Residue Replacements in an Antibody Fv against an SDR Family Oxidoreductase

The target is an SDR family NAD(P)-dependent oxidoreductase from Pentapetalae; the sequence shown may be one domain of it: MKCKIPIKSRHVFITGGSSGIGLALAHQAASEGARVSILARSIDKLEEARNYIQLSTGVDVAVFAADVRDYDAVSKAVEDAGPIDVLVVNQGVFVPGSWRSRD

The binder is an antibody Fv with a heavy chain (HC) and a light chain (LC), each numbered sequentially from its own first residue, and the starting design reads: VH: QVQLVESGGGVVQPGRSLRLSCAASGFTLDNSRMHWVRQAPGKGLEWVAVMNTLLGTIDYVDSVKGRFTISRDNSKNTLYLQMNRLRAEDTAVYYCARAKILLIINGVYDNDDDKAVWGQGTTVTVSS VL: DIQMTQSPSSLSASVGDRVTITCRASQGISDYLGWYQQKPGKAPKRLIYAADDLESGVPSRFSGSGSGTEFTLTISSVQPEDFVTYYCLQTYRNPETFGGGTKVEIK

A model of the two together, with the target as the first chain:
């Protein structure tokens, strides 16, 4: 029986990570020893989330201000974040471009 | 059985081009960081390039930027490395390697628990 | 780019010896460090990931330690098949970079 996703020692990139369920996942991942990156539209909320997680877990979280529908911005964020092991999409509106239709 | 097989190596003169192939079996190239790593004769390992097949992002080591292009053909389940304007210092055994990316959408994910996979390598010699 | 300095470049040991190999990163990489073994003519094989996590199927005589900038691979009792070359790899930031390698030779 698994109660959690095993994320220790993985780079976890979370969309919508500055509030709500995304923030809770980012906090939990940081507390479990993951490298955490969060992406959301509001830089102010991202910095608040970063500070909160750092104060409570001691883990520094990378933040990326972007709209998940802006493929070029997301691509830049992924490049800047470094290699990603786990991508978390918190809602069904995340469509970073149609990979197959552009390919 | 999960496997990667490289091909397309050979002996070429400086300035020429080669295209390496990395055929995958036992998995699809989706949801992976696919890497090229090389090793010059008698030397250590050097990371060359990566494609994030989930997001389509690509990166290269500086010494090959503008000359090498990583790509894929999903219908053949194959990763490629197009190597243009080859130099003597590109002489190496070229390996491809896979690292799985775990994709989680609204708490749903594929619970396949897979390790890094490497191919056997293909040799490129750039010689006058 | 993050430089990985691996030492020693070679060492000699007898079967049963304890062997330690170190890597130093030019900047902090947390625990994003793997250890690889390479036999002559073969592809590298990952032994350790995340600095100290043992890959499935790798003998327990292999262990890793460290975080930040300094990392160690230890072989607690070297076996005949262990006299090969070892590399560290940082996976914190692209371009990923290998250490220079350590050849472990039989004395």
């Amino acid at each position: 029986m698994k109660c959690k996703i095993p994320i220790k020692s993985r780079h976890v990139f979370i969309t919508g990570g500055s509030s709500g369920i995304g923030l809770a996942l980012a906090h939990q991942a940081a507390s479990e020893g993951a490298r955490v990156s969060i992406l959301a539209r509001s830089i102010d909320k991202l910095e608040e989330a970063r500070n909160y997680i750092q104060l409570s877990t001691g883990v520094d979280v990378a933040v990326f201000a972007a709209d998940v529908r802006d493929y070029d911005a997301v691509s830049k964020a992924v490049e800047d974040a470094g290699p990603i092991d786990v991508l978390v999409v918190n809602q069904g509106v995340f469509v970073p471009g149609s990979w197959r239709s552009r390919d | 059985q999960v496997q990667l097989v490289e091909s397309g190596g050979g002996v070429v003169q400086p300035g020429r081009s080669l295209r390496l192939s990395c055929a995958a079996s036992g998995f699809t190239l989706d949801n992976s960081r696919m890497h090229w790593v090389r090793q010059a004769p008698g030397k250590g390992l050097e990371w060359v390039a990566v494609m994030n097949t989930l997001l389509g992002t690509i990166d290269y080591v500086d010494s090959v930027k503008g000359r090498f292009t990583i790509s894929r053909d999903n219908s053949k389940n194959t990763l490629y490395l197009q190597m243009n304007r080859l130099r003597a210092e590109d002489t190496a055994v070229y390996y491809c390697a896979r690292a799985k990316i775990l994709l989680i959408i609204n708490g749903v994910y594929d619970n396949d628990d897979d390790k890094a996979v490497w191919g056997q390598g293909t040799t490129v010699t750039v010689s006058s | 780019d993050i430089q990985m300095t691996q030492s020693p470049s070679s060492l000699s040991a007898s079967v049963g010896d304890r062997v330690t190999i170190t890597c130093r990163a030019s900047q902090g990489i947390s625990d994003y460090l793997g250890w690889y073994q390479q036999k002559p003519g073969k592809a590298p094989k990952r032994l350790i990931y995340a600095a100290d996590d043992l890959e499935s199927g790798v003998p327990s005589r292999f262990s890793g330690s460290g975080s930040g900038t300094e990392f160690t691979l230890t072989i607690s009792s070297v076996q005949p098949e262990d006299f090969v070359t070892y590399y560290c790899l940082q996976t914190y930031r692209n371009p990923e970079t290998f250490g220079g390698g350590t050849k472990v030779e039989i004395k």

Both the structures and the binding outcomes discussed here were computed from models of the target and binder together; none was measured.

Trial 1. Checked in silico, the combined replacement HC G56→M, HC I104→Q and HC N111→Q looked like a large binder downgrade. In the starting design, I104 in CDR-H3 packed against target V86 and V88, while its backbone paired with the backbones of target L87 and V89. G56 in CDR-H2 only grazed target Y71, and N111 in CDR-H3 only grazed target K2. The model found no dependable placement for the variant, so its new contacts could not be read. One plausible cost was the polar side chain of Q104 among nonpolar valines, though the three replacements were never separated. The starting design remained the current lead.

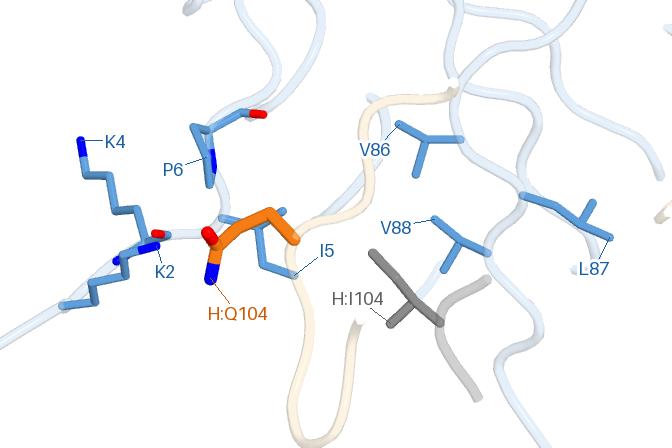
Close-up of HC I104→Q, laid onto the earlier design's pose, with the old side chain in gray, the new one in orange and target residues including I5, V86, L87 and V88 in blue. Throughout, dashed lines are the polar contacts of just the one model drawn; only those that persist from model to model count as bonds in the text.

Trial 2. The binder was altered by HC M34→I, LC S30→R and LC E96→Y, and its predicted grip on the target was thereby plainly tightened. Position 34 in CDR-H1 had no steady target contact before or after. In CDR-L1, S30 had also made none, whereas R30 packed against target R35. In CDR-L3, E96 had only skimmed target P83, and Y96 packed against it. The pose shifted as well, and HC T57 lost its packing on target S75 and V78. The aromatic, largely nonpolar face of Y96 probably suited P83 better than a charged E, but the gain belonged to the set. All three replacements were carried forward in the new current lead.

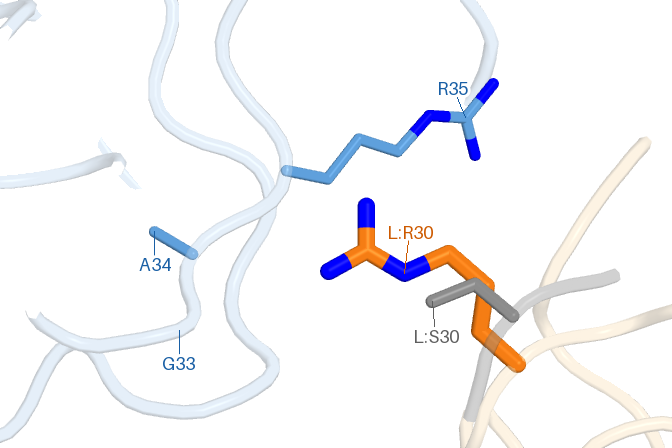
Close-up of LC S30→R with target residues G33, A34 and R35.

Trial 3. HC L55→Y, HC I101→K and HC D114→N, compared with the current lead, were together predicted to reduce affinity for the target sharply. L55 in CDR-H2 had packed on target V78 and W99. In CDR-H3, I101 had lightly brushed the stretch from target I84 to L87, and D114 had formed a salt bridge with target R10. No trustworthy pose emerged for the variant. N114 is neutral and could not have kept the salt bridge, which may have contributed to the loss, but the other two replacements could equally have mattered. The current lead stayed as it was.

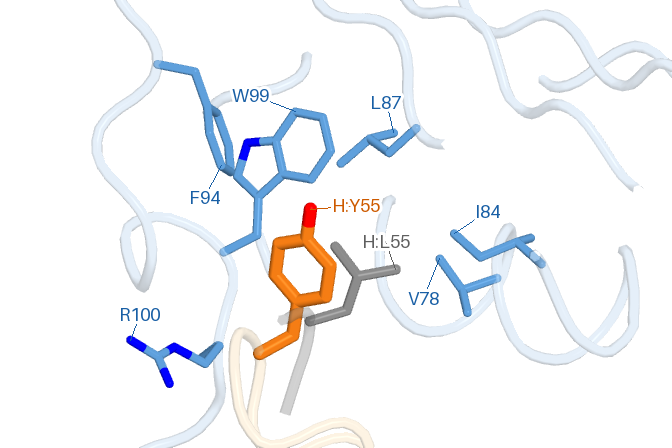
Close-up of HC L55→Y, laid onto the earlier design's pose, with target residues including V78, L87 and W99.

Trial 4. The affinity of the variant carrying HC I104→F and LC D31→G probably sank below the current lead, by a plain margin. F104 kept everything I104 had: packing on target I5, V86 and V88, and backbone pairing with target L87 and V89. The visible loss was in CDR-L1, where D31 had hydrogen-bonded to target S9 and packed on it, while G31 merely grazed it. Nearby, LC Y32 gained packing on target R10. Since G has no side chain with which to replace the lost hydrogen bond, that change may have been costly, although F104 was not cleared of blame. The lead did not change.

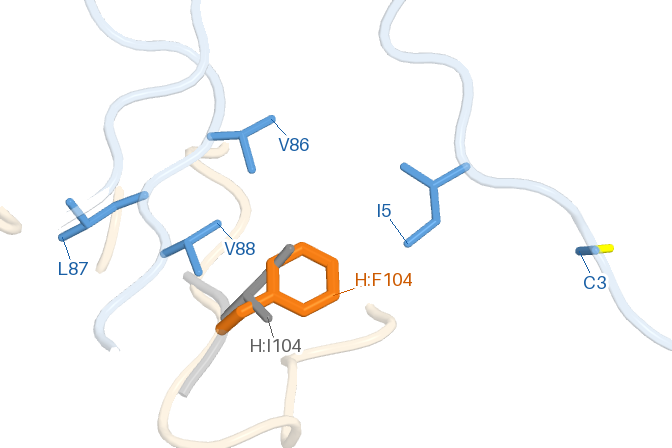
Close-up of HC I104→F with target residues including I5, V86, L87 and V88.

Trial 5. Once LC R30→N, LC Y92→R and LC Y96→L were introduced, the predicted interaction between binder and target plainly weakened. N30 still packed on target R35. In CDR-L3, Y92 had packed on R35 and hydrogen-bonded to it through its own backbone; R92 did neither, only brushing target A81, G82 and P83. L96 lost the steady contact that Y96 had made with P83. The pose moved: HC T53, L54 and L103 gained contacts with target S98, P96 and W99 respectively, while HC L55 lost W99, LC Y32 lost a hydrogen bond to the backbone of H11, and LC D52 lost its salt bridge with K8. Removing two aromatic side chains probably hurt. The previous lead was kept.

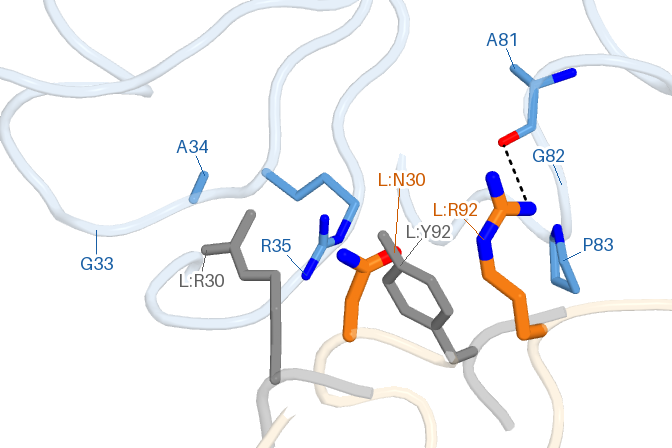
Close-up of LC Y92→R and LC R30→N with target residues including R35, A81, G82 and P83.

Trial 6. With HC L54→Q, HC T57→S and HC L103→I, the predicted affinity of the binder for the target fell steeply. In CDR-H2, L54 had packed on target L87; Q54 packed on target F94 instead, and its side chain hydrogen-bonded to the backbone of G97. Position 57 remained a marginal contact, near S75 before and near S75 and V78 after. In CDR-H3, I103 kept the packing on L87 and added F94. On paper the variant gained as much as it lost, so the contacts do not explain so large a drop. None of the three was carried forward.

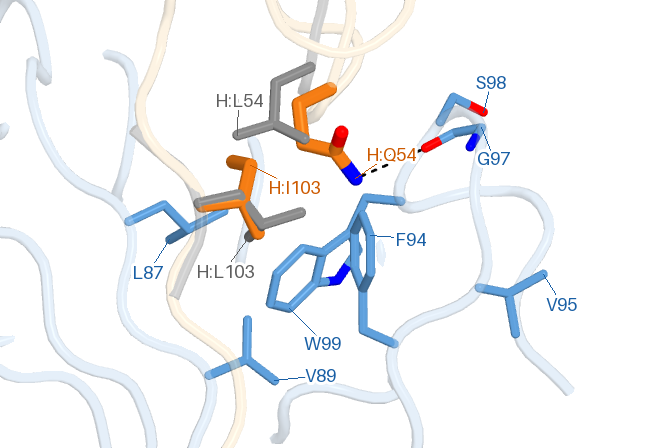
Close-up of HC L54→Q and HC L103→I with target residues including L87, F94, G97 and W99.

Trial 7. Checked in silico, HC I104→M, HC G107→Y and LC T91→L together looked like a binder downgrade, and a large one. I104 had packed on target I5, V86 and V88 and paired through its backbone with L87 and V89. G107, also in CDR-H3, had no steady target contact, and T91 in CDR-L3 only skimmed target P83. The variant could not be placed with confidence. Exchanging G, the smallest residue, for bulky Y may have been hard to accommodate, but M104 and L91 came with it. The current lead stood.

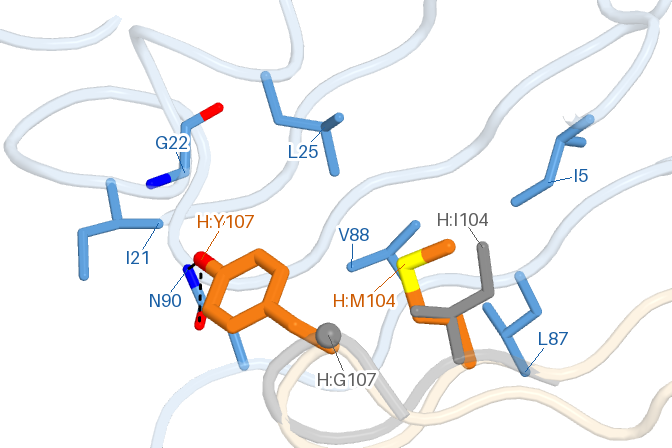
Close-up of HC I104→M and HC G107→Y with target residues including I5, L87, V88 and N90.

Trial 8. The binder was altered by HC L103→P, LC Y92→H and LC Y96→G, and its predicted grip on the target was thereby greatly loosened. L103 had packed on target L87, Y92 had packed on target R35 and held it with a backbone hydrogen bond, and Y96 had packed on target P83. Again no reliable pose was available for the variant. G96 has no side chain with which to cover P83, which may be one part of the loss; the shares of P103 and H92 remain unknown. The lead was unchanged.

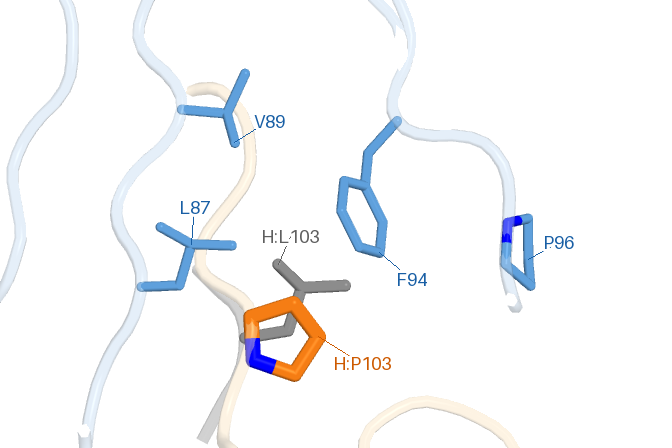
Close-up of HC L103→P with target residues L87, V89, F94 and P96.

Trial 9. HC I105→V and LC Y32→T, compared with the current lead, were together predicted to enhance affinity for the target plainly. In CDR-H3, I105 had packed on target F94, whereas V105 only touched the edges of V89 and R102. In CDR-L1, the side chain of Y32 had hydrogen-bonded to the backbones of target S9 and H11 and packed on S9, H11 and R35; T32 kept just a marginal contact with S9. Both positions therefore lost visible contacts, and the contacts do not explain the improvement. It is a useful reminder that a longer contact list need not mean a better prediction. Both replacements entered the new current lead.

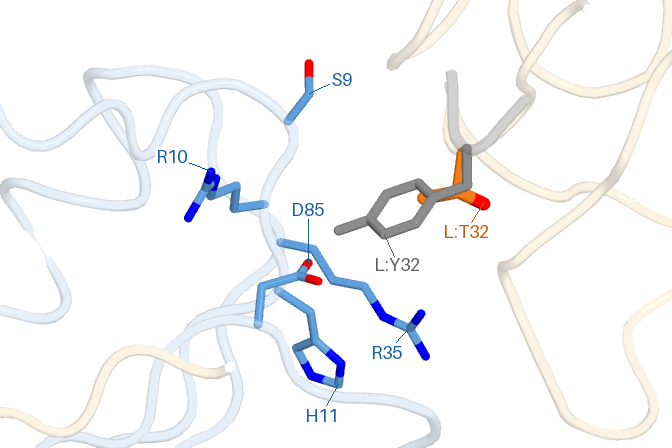
Close-up of LC Y32→T with target residues including S9, R10, H11 and R35.

Trial 10. The affinity of the variant with HC T53→G, HC L103→I and LC Y92→V probably sank far below the current lead. T53 in CDR-H2 had only grazed target S98, and G53 had no steady contact. I103 barely reached target L87, on which L103 had packed. V92 kept the backbone hydrogen bond to target R35 but lost the packing. The pose shifted, leaving LC R30 close to the like-charged R35. V lacks the aromatic ring that Y had laid against R35, which may have contributed alongside the weakened contact at 103. The lead was retained.

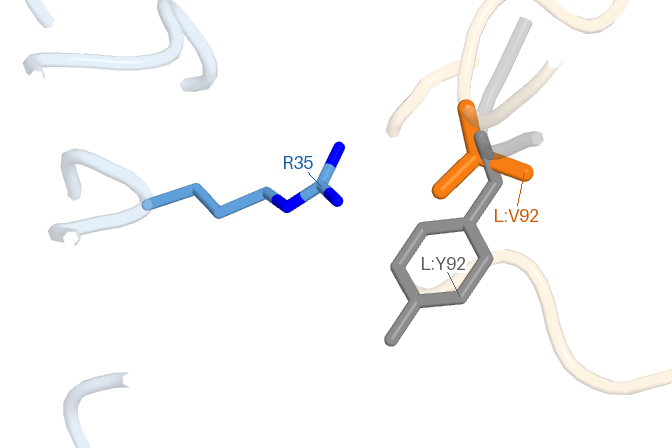
Close-up of LC Y92→V with target residue R35.

Trial 11. Once HC L54→R, HC L55→W and LC S56→T were introduced, the predicted interaction between binder and target plainly weakened. R54 still packed on target L87 but lost W99. W55 kept its backbone hydrogen bond to target Y71 and packed on Y71, V74, V78 and L87, though it too lost W99. Position 56 in CDR-L2 had no steady contact in either version, and HC L102 lost its packing on target I5. A charged R in place of nonpolar L54 was a likely burden next to L87, but W55 changed at the same time. The current lead was not replaced.

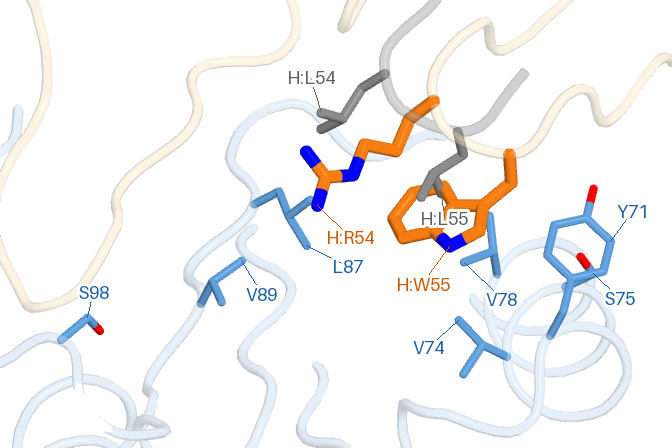
Close-up of HC L55→W and HC L54→R with target residues including Y71, V74, V78 and L87.

Trial 12. With HC L54→W, HC L102→V and HC I104→P, the predicted affinity of the binder for the target fell steeply. L54 had packed on target L87 and W99. L102 had packed on target I5 and V86, with backbone pairing to D85 and L87, and I104 had its familiar packing on I5, V86 and V88 and pairing with L87 and V89. The variant's pose was too uncertain to interpret. P is poorly suited to backbone pairing, so P104 was a probable contributor, not a proven one. The lead carried on as before.

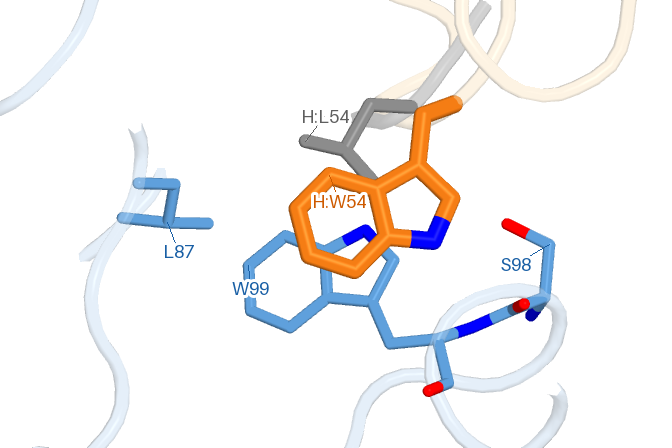
Close-up of HC L54→W, laid onto the earlier design's pose, with target residues L87, S98 and W99.

Trial 13. Checked in silico, HC T53→Q and HC L55→I together looked like a large binder downgrade. Q53 lost even the slight contact T53 had made with target S98. I55 still packed on target V78, but lost the packing on W99 and the backbone hydrogen bond to Y71. Elsewhere, HC R33 lost its packing on target P83. L and I are similarly nonpolar, so side-chain shape may have mattered at position 55, with the caveat that Q53 was present too. Neither replacement was kept.

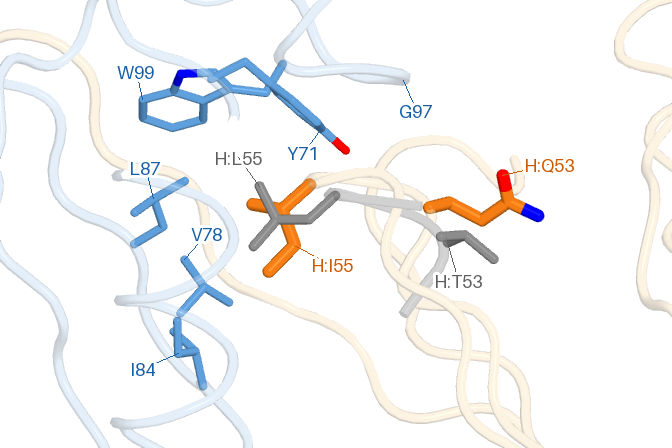
Close-up of HC L55→I and HC T53→Q with target residues including Y71, V78, G97 and W99.

Trial 14. The binder was altered by HC L103→E and HC N106→P, and its predicted grip on the target was thereby greatly loosened. Both residues lie in CDR-H3. L103 had packed on target L87, and the backbone of N106 had paired with that of target V89. The modelled pose of the variant was not dependable enough to show what replaced these contacts. A negatively charged E is a poor partner for nonpolar L87, a likely part of the loss, while P106 may have added its own. The current lead held.

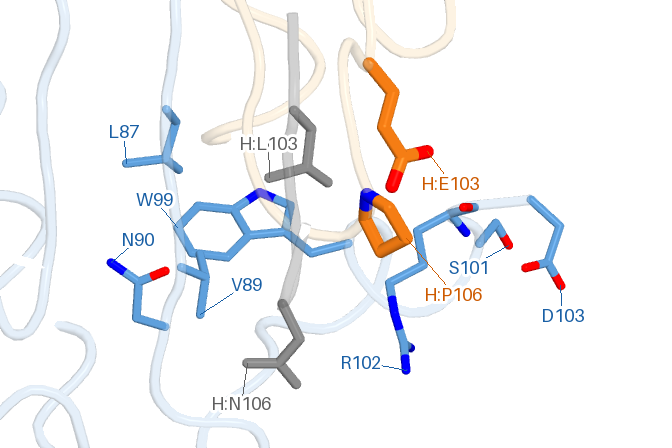
Close-up of HC L103→E and HC N106→P, laid onto the earlier design's pose, with target residues including L87, V89, N90 and W99.

Trial 15. HC K100→R, HC L102→Y and HC I104→Y, compared with the current lead, were together predicted to reduce affinity for the target sharply. R100 stayed a marginal neighbor of target D85, as K100 had been. Y102 kept the packing on I5 and V86 and the backbone pairing with D85 and L87. Y104 kept V86, V88 and its backbone pairing, losing only I5. HC L54 and L103 even gained packing on target F94. So the contacts were nearly all preserved and do not account for the size of the drop. The lead remained in place.

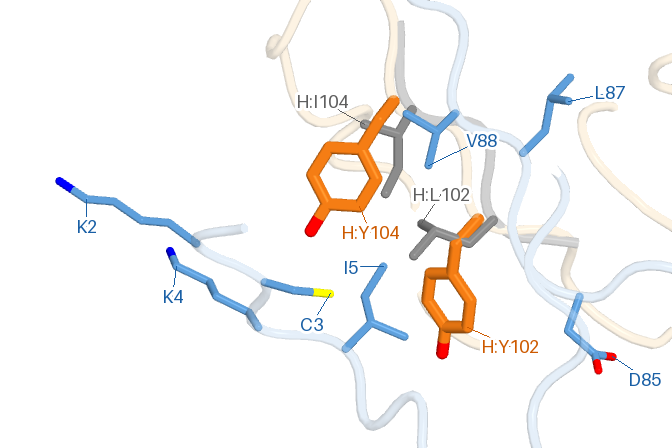
Close-up of HC I104→Y and HC L102→Y with target residues including I5, D85, L87 and V88.

Trial 16. The affinity of the variant with HC L54→V, HC D112→L and HC D114→F probably rose above the current lead, by a plain margin. V54 only grazed target L87 and G97, where L54 had packed on L87 and W99. At the far end of CDR-H3, D112 had made no steady contact, but L112 packed on target I5. D114 had by then only grazed target R10, and F114 packed on both P6 and R10. Two nonpolar side chains meeting I5 and P6 probably outweighed the smaller contact at 54, though the three were not tested apart. All three joined the new current lead.

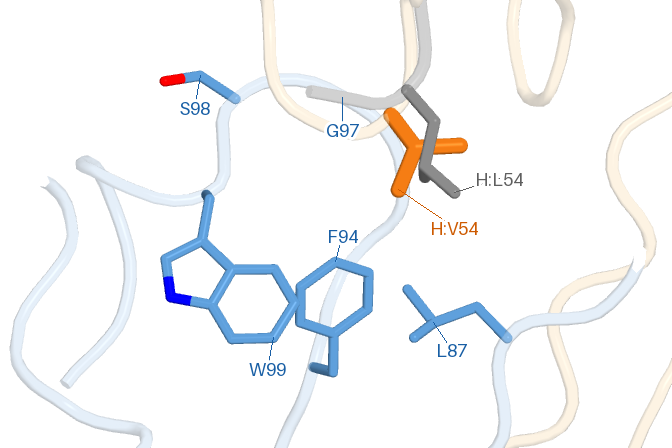
Close-up of HC L54→V with target residues including L87, F94, G97 and W99.

Trial 17. Once HC I104→V and LC Y92→G were introduced, the predicted interaction between binder and target plainly weakened. In this lead, I104 packed on target M1, V86 and V88. V104 kept V88 and the backbone pairing with L87 and V89, but lost M1 and V86. G92 lost both the packing on target R35 and the backbone hydrogen bond to it, leaving a faint contact with P83. LC R93 also lost its side-chain hydrogen bond to the backbone of D80, and moved away from like-charged R35. Both replacements shortened side chains that had been packing, a plausible shared reason. The lead stayed.

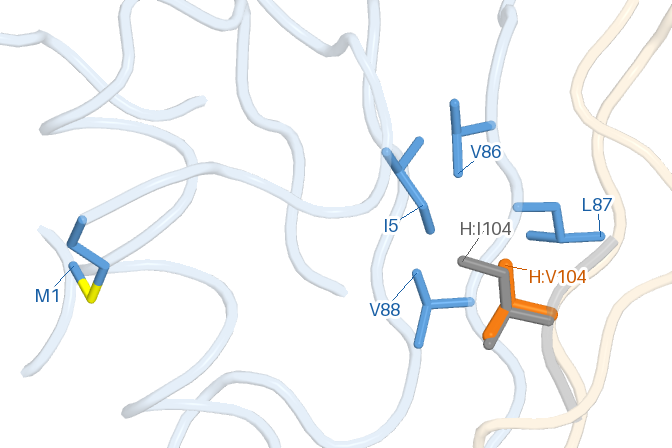
Close-up of HC I104→V with target residues including M1, V86, L87 and V88.

Trial 18. With HC L102→E, HC L103→Q and HC I104→P, the predicted affinity of the binder for the target fell steeply. E102 kept the backbone pairing with D85 and L87 but lost the packing on I5 and V86. Q103 only skimmed L87. P104 packed on V86 alone and lost its backbone pairing, and after a shift in pose N106 lost its pairing with V89. Putting charged and polar side chains where nonpolar ones had met I5, V86 and L87 was probably unfavorable, on top of the broken pairing. The current lead was left untouched.

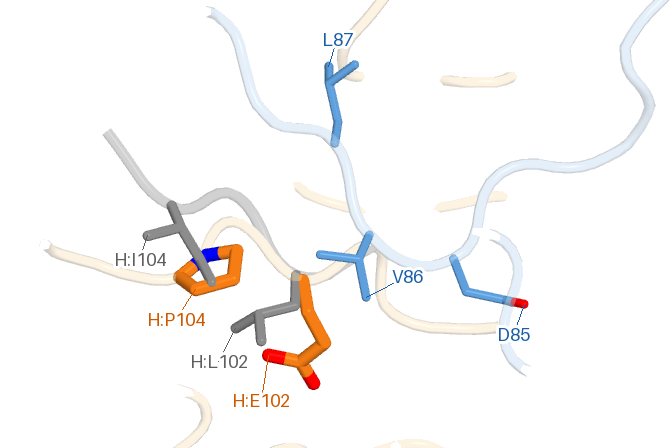
Close-up of HC I104→P and HC L102→E, with the old binder laid onto the new pose, and target residues D85, V86 and L87.

The overall best was therefore the lead from trial 16. It carried HC M34→I, L54→V, I105→V, D112→L and D114→F, with LC S30→R, Y32→T and E96→Y, and was predicted to bind far better than the starting design: VH: QVQLVESGGGVVQPGRSLRLSCAASGFTLDNSRIHWVRQAPGKGLEWVAVMNTVLGTIDYVDSVKGRFTISRDNSKNTLYLQMNRLRAEDTAVYYCARAKILLIVNGVYDNLDFKAVWGQGTTVTVSS VL: DIQMTQSPSSLSASVGDRVTITCRASQGIRDTLGWYQQKPGKAPKRLIYAADDLESGVPSRFSGSGSGTEFTLTISSVQPEDFVTYYCLQTYRNPYTFGGGTKVEIK

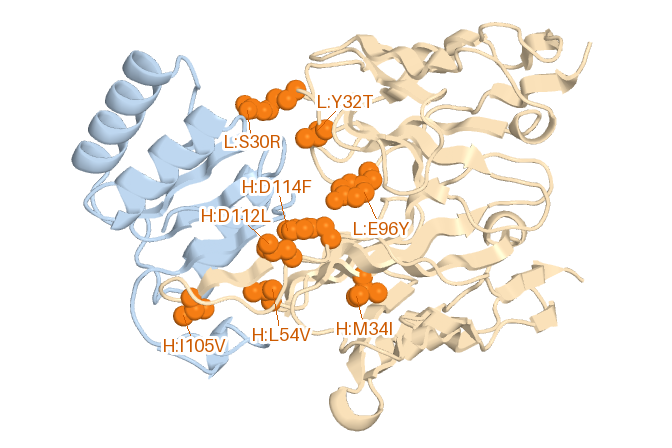
The whole final complex, with the target in pale blue, the binder in pale orange and the side chains that differ from the start as orange spheres.

What this target wants from a binder

The predictions favor a nonpolar CDR-H3 lying along the target strand from V86 to V89. HC L102, L103 and I104 carry this part, combining nonpolar side chains with backbone pairing at 102 and 104, and N106 adds another pairing. Every replacement tried at these four positions sat in a losing set, including nonpolar ones, so the safest course is to leave them alone. Polar or charged side chains and P look least suitable, although no single replacement there was tested by itself.

HC L55 is best kept as L: Y, W and I all appeared in losing sets. Position 54 is less clear, since V was in a winning set while Q, R and W were in losing ones. At the end of CDR-H3, nonpolar L112 and aromatic F114 are favored beside target I5, P6 and R10.

On the light chain, the predictions favor Y92 against target R35 and Y96 against P83; all replacements of either Y were in losing sets. D31 is worth keeping for its hydrogen bond to S9, though its one replacement was tested in company. Y32 proved replaceable by T, at least together with HC I105→V.

HC R33, which forms a salt bridge with target D85, and LC D52 and D53, which do so with K8, were never replaced. Their charges suit their partners, but their importance is untested. More positive charge near R35 deserves caution, since R30 and R93 already lie close to it.